Student: The target is nitrogen regulation protein NR(II), a two-component sensor kinase from Enterobacteriaceae. Its sequence is: MATGTQPDAGQILNSLINSILLIDDNLAIHYANPAAQQLLAQSSRKLFGTPLPELLSYFSLNIELMQESLEAGQGFTDNEVTLVIDGRSHILSVTAQRMPDGMILLGDGSDG

The starting design is a 90-residue minibinder: MSEEERRRARARRIILLILEEFAEKAIEVLREYGAEDLAEEVEELLRQQVEDSKKADPENASEEEYMEFVESVDSVLESIFEKLEEALSQ

Here is the predicted structure of the unmutated complex.
Amino acid sequence: MATGTQPDAGQILNSLINSILLIDDNLAIHYANPAAQQLLAQSSRKLFGTPLPELLSYFSLNIELMQESLEAGQGFTDNEVTLVIDGRSHILSVTAQRMPDGMILLGDGSDG
Amino acid sequence: MSEEERRRARARRIILLILEEFAEKAIEVLREYGAEDLAEEVEELLRQQVEDSKKADPENASEEEYMEFVESVDSVLESIFEKLEEALSQ
């Protein structure tokens, strides 16, 4: 039996769960998966229709740079996005990808 | 069809792909940990959600119908997560 090669439950769960936001061209959220809802402490019904800039009170995400990168046909990644909820801060790696009429944001909750 | 309806229809398809990807990864982990019964439950949850999603016309779905779909997918994702926690805590 392989000892020391099996990661603990927390490591496995963290590797499977990315926070996901789906936003349209008007910057309104159309979907947030349960990981994103938990991270933002808001339900899917509350987040639906919320403009992304309203989440900036929680995120240090540079929306202008993100949009410029995607408009240039490039991907966007920021490995040091700070999220602050209830006075607690977390550092996220955020990736954005272009969709036909919006974008998808992927948040990796493991630092780094 | 309105532009909002088109956006919701595309979002619905993307959400199903997200669910499929997560479920497939969860099944792999469950099988690695010997939790075959839980893996089969995840397969059934995925199959049922995909089948239920075909019963609605996504191109004409109202905003409330879309949110009901989103909440249904969220419930399935949470159930899959609970099964992962169960298997990994043993």
């Amino acid at each position: 039996m392989a000892t020391g090669t099996q990661p603990d439950a927390g490591q496995i769960l963290n590797s499977l769960i990315n926070s996901i936001l789906l936003i349209d061209d008007n910057l309104a959220i159309h979907y947030a998966n349960p990981a994103a809802q938990q991270l933002l402490a808001q339900s899917s019904r509350k987040l639906f229709g919320t403009p992304l800039p309203e989440l900036l009170s929680y995120f240090s995400l540079n929306i202008e740079l993100m949009q410029e990168s995607l408009e240039a046909g490039q991907g966007f990644t920021d490995n040091e996005v700070t999220l602050v909820i209830d006075g607690r801060s977390h550092i996220l790696s955020v990736t954005a990808q272009r969709m036909p009429d919006g974008m998808i944001l992927l948040g990796d909750g493991s630092d780094g | 069809m309105s532009e909002e309806e088109r956006r919701r229809a595309r979002a619905r398809r993307i959400i199903l792909l997200i669910l499929e990807e997560f479920a497939e990864k969860a099944i792999e982990v469950l099988r690695e940990y010997g939790a075959e019964d839980l893996a089969e439950e995840v397969e059934e949850l995925l199959r049922q959600q995909v089948e239920d999603s075909k019963k609605a016309d996504p191109e004409n779905a109202s905003e409330e119908e879309y949110m009901e779909f989103v909440e249904s997918v969220d419930s399935v994702l949470e159930s899959i997560f609970e099964k992962l926690e169960e298997a990994l805590s043993q």

How does it sit on the target?

Tutor: Every structure and binding outcome here is a computational estimate, not a measurement. On the binder's first helix, Arg10 forms a salt bridge with target Asp101, while Ile14, Ile15 and Ile18 rest on the target's strands. On its third helix, Glu64 and Glu71 pair with target Arg45, and Met67 lies against target Ser44, Arg45 and Phe48. Binder Asp74 hydrogen-bonds to target Tyr31, Gln37 and Ser44. Farther along, binder Phe81, Leu84 and Leu88 gather around target Leu13.

Student: With that as the parent sequence, what about asparagine in place of Ile14, tyrosine in place of Glu64 and alanine in place of Glu71?

Tutor: Predicted binding is greatly reduced, and no reliable pose emerges. In the parent, Ile14 touches target Leu22 and Met99, a greasy surface ill suited to asparagine. The other replacements remove both acidic partners of target Arg45. Either loss could matter.

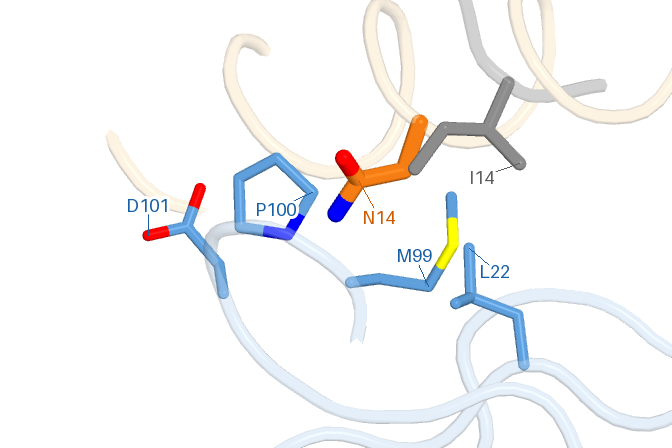
Asparagine (orange) in place of binder Ile14 (gray), with target residues including Leu22 and Met99 in blue. Each close-up shows one of several predicted models, with close polar atoms joined by dashes; the text follows the consensus of the predictions, so the two can differ.

Student: And serine in place of Ile18, asparagine in place of Val29 and methionine in place of Glu63?

Tutor: This variant scores far below the parent and cannot be placed with confidence. The original residues touch target Ile20, Leu16 and Phe48, respectively. Turning two hydrophobic contacts polar is a plausible cause.

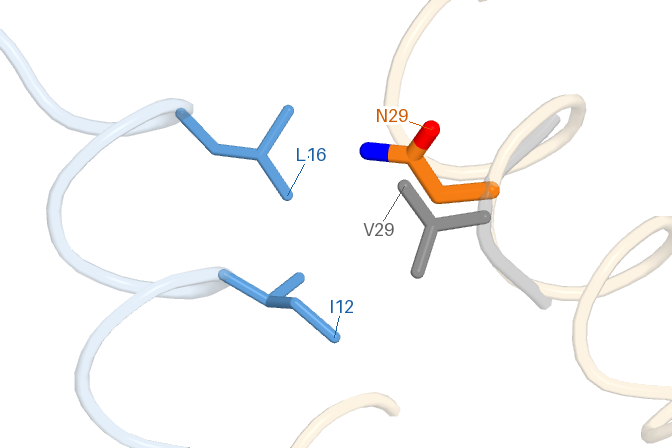
Asparagine in place of binder Val29, overlaid on the parent's pose near target Ile12 and Leu16.

Student: What happens with glutamine in place of Glu71, tyrosine in place of Leu77 and asparagine in place of Phe81?

Tutor: The modelled interaction gets weaker. Binder Tyr77 keeps the contact with target Pro34 and also reaches Ile17. However, binder Gln71 loses the salt bridge to target Arg45, and the small, polar Asn81 only grazes target Leu13 and Ile17, which phenylalanine covers. Those losses probably outweigh the gain.

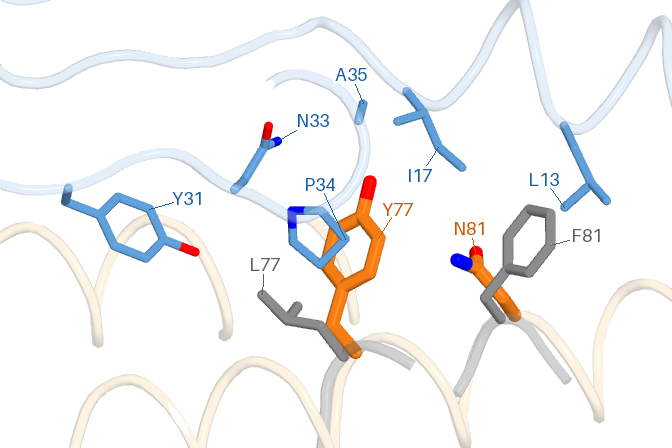
Tyrosine in place of binder Leu77 and asparagine in place of Phe81, near target Leu13, Ile17 and Pro34.

Student: How about leucine in place of Arg8, tryptophan in place of Phe22 and valine in place of Met67?

Tutor: It is much less likely to bind, by the model, and its position is uncertain. Binder Arg8 has no lasting contact to lose. Tryptophan may crowd target Leu16, where Phe22 rests, and short, branched valine may not match methionine's reach across target Ser44, Arg45 and Phe48.

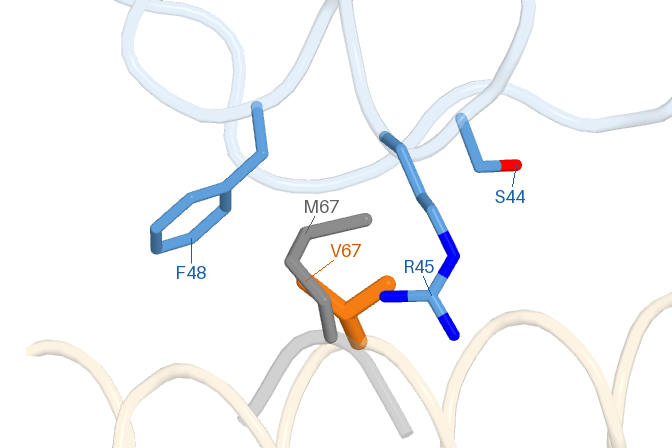
Valine in place of binder Met67, beside target Ser44, Arg45 and Phe48.

Student: Suppose there is tyrosine in place of Arg10, asparagine in place of Glu63 and tyrosine in place of Glu71?

Tutor: Predicted affinity decreases sharply, with no dependable pose. Neutral tyrosines cannot keep the salt bridges to target Asp101 and Arg45, which may explain it, though the contact with target Phe48 could suffer too.

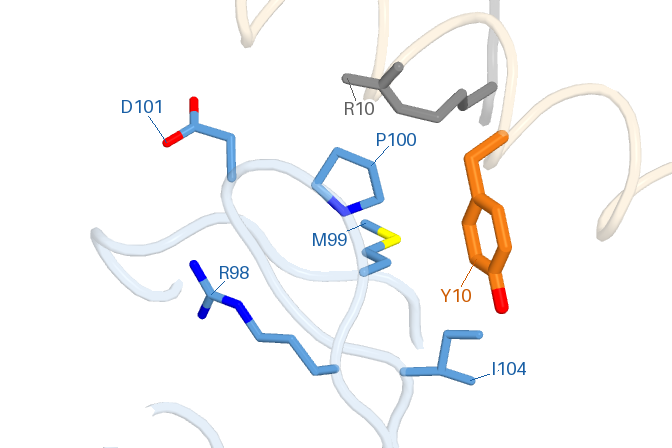
Tyrosine in place of binder Arg10, near target Met99, Pro100 and Asp101.

Student: What of tryptophan in place of Tyr66, arginine in place of Met67 and alanine in place of Glu71?

Tutor: The modelled interaction gets far weaker, and the pose is unresolved. In the parent, Tyr66 hydrogen-bonds to the backbone of target His30 and leans on Phe48, a fit tryptophan may not reproduce. The other replacements add a positive charge and remove a negative one beside target Arg45, suggesting repulsion.

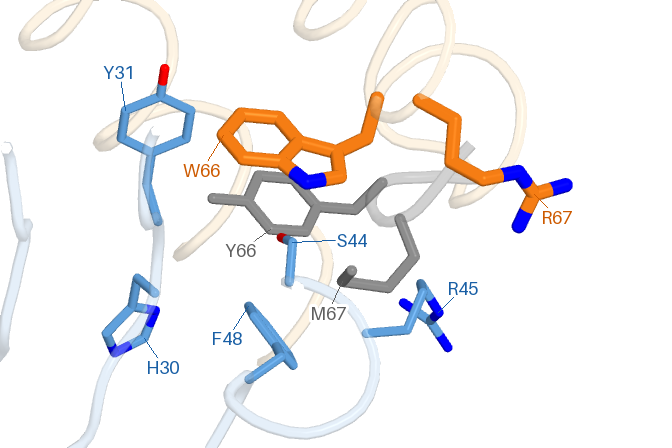
Tryptophan in place of binder Tyr66 and arginine in place of Met67, with target His30, Arg45 and Phe48.

Student: And arginine in place of Ala9, valine in place of Ala23 and arginine in place of Glu85?

Tutor: Predicted binding is essentially unchanged, so the parent sequence stays. Binder positions 9 and 23 make no consistent target contact before or after, and position 85 touches target Leu13 with either charge. Some contacts disappear elsewhere, including the hydrogen bond from binder Asp74 to target Tyr31, without evident net cost.

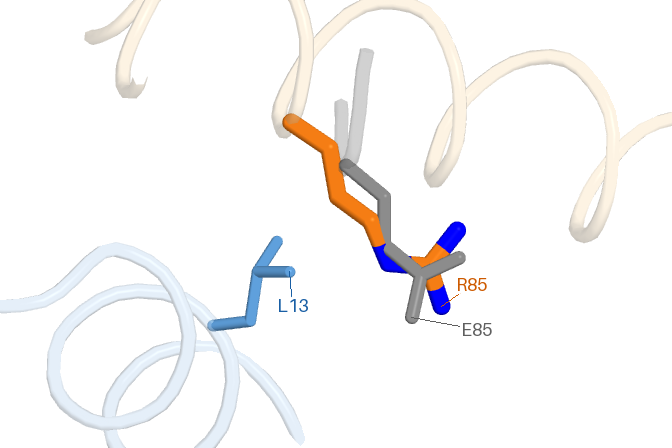
Arginine in place of binder Glu85, beside target Leu13.

Student: What about phenylalanine in place of Ile15, histidine in place of Met67 and isoleucine in place of Leu88?

Tutor: That scores far below the parent, without a trustworthy pose. Binder Ile15 originally meets target Tyr31, and Leu88 nestles among target Ala9, Ile12 and Leu13. Both positions stay hydrophobic, so the trouble may be their shape, or the loss of flexible Met67.

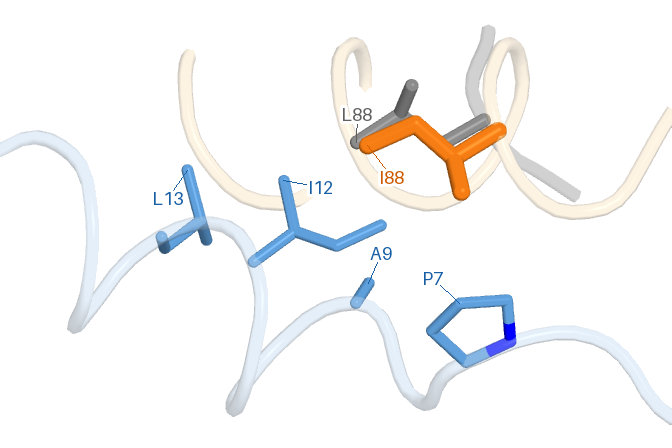
Isoleucine in place of binder Leu88, with target Ala9, Ile12 and Leu13.

Student: How does the design fare with threonine in place of Arg7, aspartate in place of Glu64 and methionine in place of Leu88?

Tutor: Predicted affinity decreases. Binder Asp64 still pairs with target Arg45, but Thr7 falls short of target Asp101, and Met88 retains only target Ala9. Binder Arg13 takes over Arg10's salt bridge, while Leu77 and Leu84 lose touch with target Pro34 and Leu16, respectively. Looser packing along the third helix may be responsible.

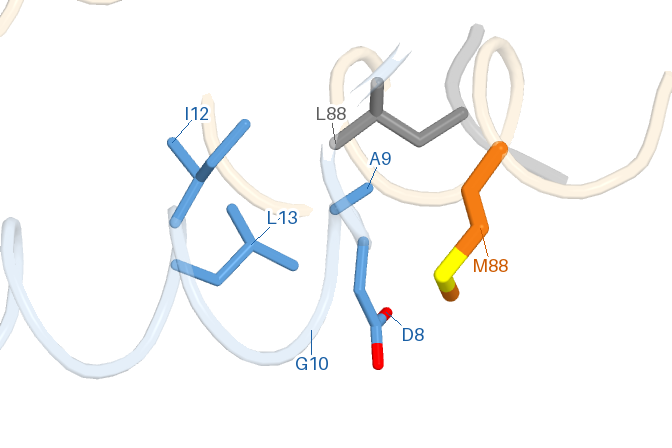
Methionine in place of binder Leu88, near target Ala9, Ile12 and Leu13.

Student: And with glutamine in place of Glu71, serine in place of Asp74 and isoleucine in place of Leu84?

Tutor: By the model, binding is far less likely, and no convincing pose appears. Serine is probably too short to maintain Asp74's hydrogen bonds. Glutamine also removes a charge facing target Arg45, and isoleucine alters the shape offered to target Leu13 and Leu16.

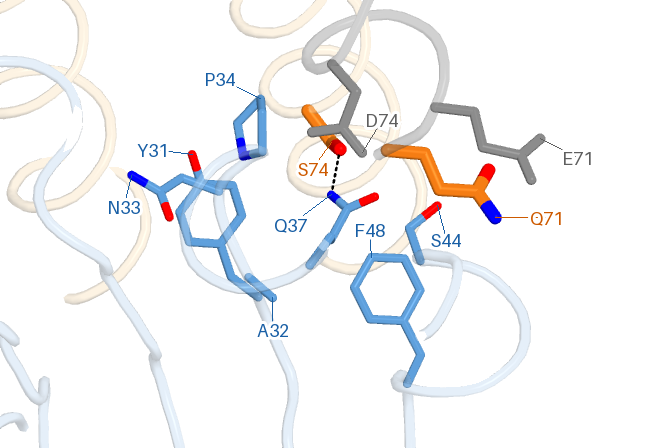
Serine in place of binder Asp74 and glutamine in place of Glu71, with target Tyr31, Gln37 and Ser44.

Student: What about histidine in place of Glu63, glutamine in place of Glu71 and asparagine in place of Asp74?

Tutor: Predicted binding is reduced. Binder His63 still meets target Phe48, but Gln71 hardly reaches target Arg45. Binder Asn74 hydrogen-bonds to target Tyr31 and the Ala32 backbone, giving up Gln37 and Ser44. Since amides are about the size of their acids, charge or hydrogen-bond pattern seems to matter.

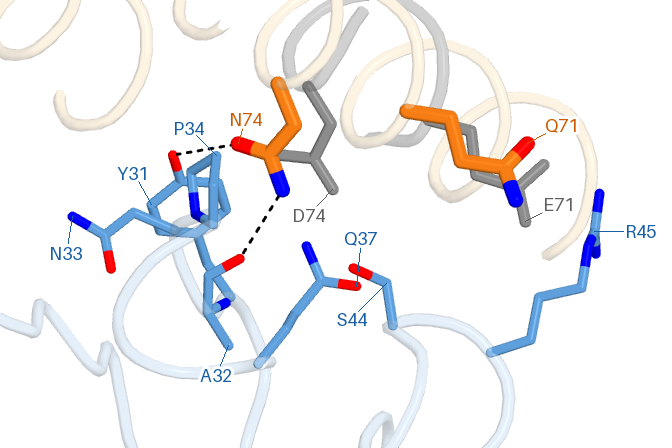
Asparagine in place of binder Asp74 and glutamine in place of Glu71, with target Tyr31, Ala32 and Arg45.

Student: Suppose there is phenylalanine in place of Arg7, glutamate in place of Ile18 and arginine in place of Glu71?

Tutor: The modelled interaction gets much weaker. Binder Phe7 touches a broader patch, including target Leu22, Asp24 and Met99, but Glu18 sets a charge against hydrophobic target Ile20. Binder Arg71 faces the like charge of target Arg45, which also loses its bridge to binder Glu64. Extra contact apparently cannot offset misplaced charges.

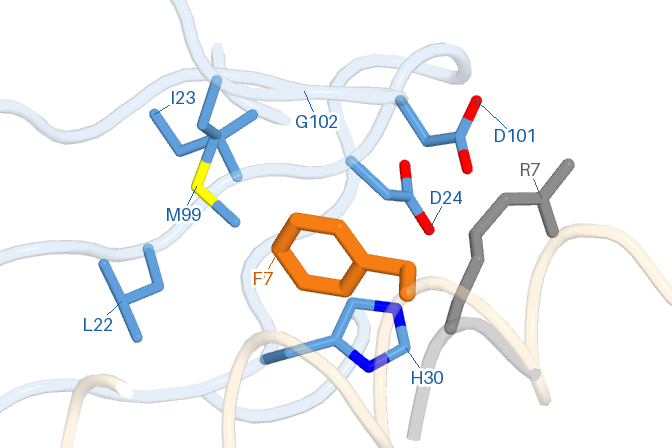
Phenylalanine in place of binder Arg7, among target Leu22, Asp24, His30 and Met99.

Student: What happens with lysine in place of Arg7, glutamate in place of Arg10 and arginine in place of Glu68?

Tutor: Predicted affinity increases, and this variant becomes the parent sequence. Binder Lys7 keeps the contact with target His30 and gains a salt bridge to target Asp24. Binder Glu10 only brushes target Pro100 and Asp101, but binder Arg6 now bridges to that aspartate. Position 68 remains marginal to target Arg45. Pairing both target aspartates may be the advantage, though no replacement is isolated.

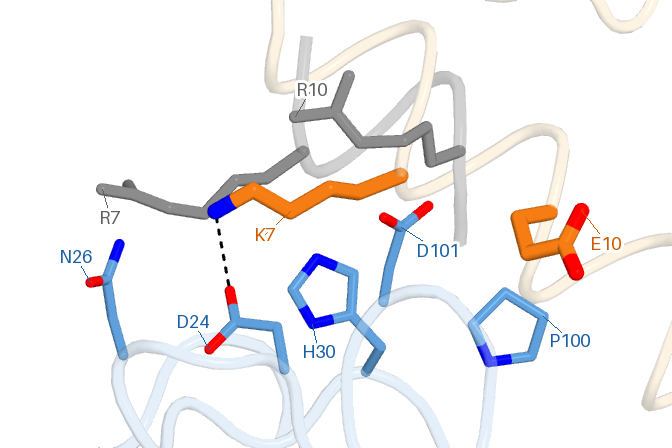
Lysine in place of binder Arg7 and glutamate in place of Arg10, with target Asp24, His30 and Asp101.

Student: From there, what about glutamate in place of Arg6, aspartate in place of Glu64 and glutamate in place of Asp74?

Tutor: It scores far below the new parent. Binder Glu6 and Asp64 lose the salt bridges to target Asp101 and Arg45. The longer Glu74 hydrogen-bonds to target Ser44 instead of Tyr31 and Gln37, and leaves Pro34. Keeping a charge does not guarantee keeping its contacts.

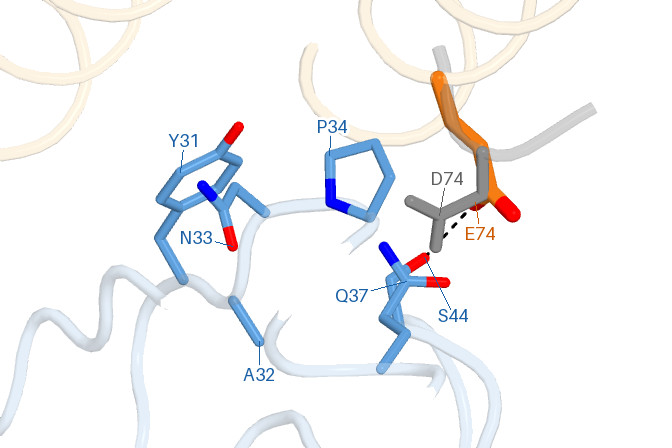
Glutamate in place of binder Asp74, near target Tyr31, Pro34, Gln37 and Ser44.

Student: And alanine in place of Val29, tryptophan in place of Tyr66 and phenylalanine in place of Leu88?

Tutor: Predicted binding is strongly reduced, leaving the pose in doubt. In this parent, Val29 touches target Ile12 and Leu88 touches target Leu13. Alanine may leave a gap and phenylalanine may crowd, while tryptophan again removes the tyrosine that bonds to target His30's backbone.

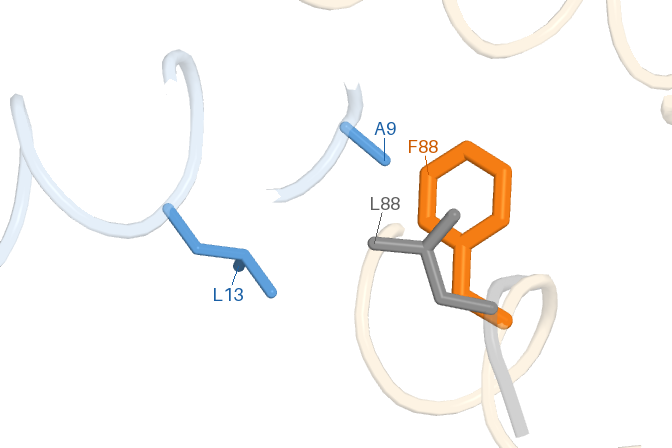
Phenylalanine in place of binder Leu88, overlaid on the parent's pose beside target Ala9 and Leu13.

Student: How about phenylalanine in place of Glu32, serine in place of Tyr33 and arginine in place of Met67?

Tutor: Predicted affinity decreases steeply, with no reliable placement. The parent's Tyr33 rests on target Gln6, which Glu32 only skims. Losing that ring may contribute, and arginine at position 67 could again repel target Arg45.

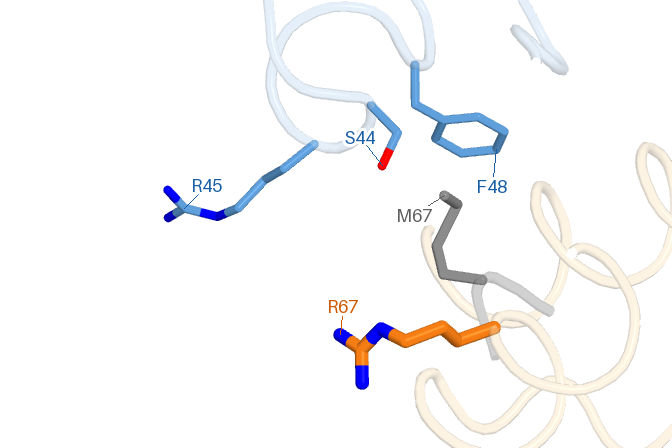
Arginine in place of binder Met67, beside target Ser44, Arg45 and Phe48.

Student: What about valine in place of Glu10, asparagine in place of Leu77 and lysine in place of Glu85?

Tutor: Predicted binding is improved, and all three carry forward. Binder Val10 settles against target Pro100 and Asp101, plausibly helped by shedding a negative charge near that acid. Binder Asn77 still touches target Pro34 and takes over from Asp74 in hydrogen-bonding to target Tyr31. Binder Lys85 scarcely meets target Leu13, while Lys7 and Ile14 gain contact with target Met103. The credit cannot be divided.

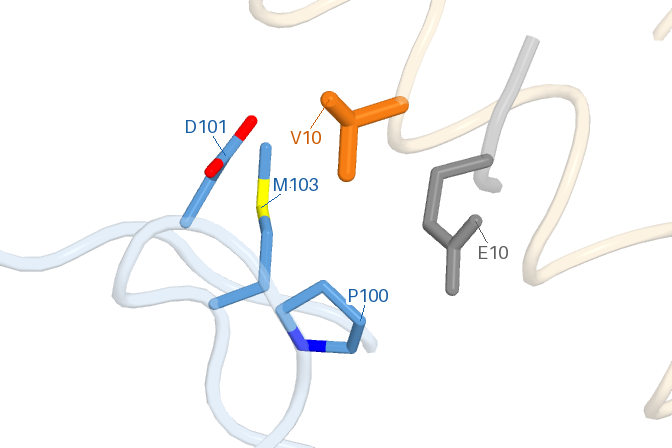
Valine in place of binder Glu10, with target Pro100, Asp101 and Met103.

Student: Which design is best overall?

Tutor: That latest variant, which scores far above the start and has a confidently predicted interface. It carries Lys7, Val10, Arg68, Asn77 and Lys85: MSEEERKRAVARRIILLILEEFAEKAIEVLREYGAEDLAEEVEELLRQQVEDSKKADPENASEEEYMRFVESVDSVNESIFEKLKEALSQ

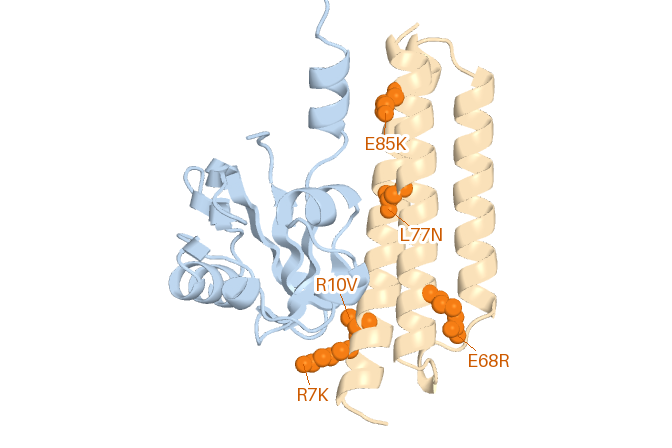
The final complex, with the target pale blue, the binder pale orange and side chains differing from the start as orange spheres.

Student: So what does this target want from a binder?

Tutor: Because replacements come in groups, lessons about single positions are inferences. On the first helix, the predictions favor positive side chains at binder positions 6 and 7, facing target Asp101 and Asp24, with valine at 10. They favor hydrophobic residues at 14, 15 and 18 over the target's strands, and at 22, 29, 81, 84 and 88 around target Ile12, Leu13, Leu16 and Ile17.

In the middle of the interface, they favor tyrosine at binder position 66, methionine at 67 and glutamates at 64 and 71 flanking target Arg45. Aspartate at 74 and asparagine at 77 supply hydrogen bonds to target Gln37, Ser44 and Tyr31. They disfavor positive charge at 67 or 71, polar residues on the hydrophobic patches, and reshaping 66, 74 or 88, even with chemically similar side chains.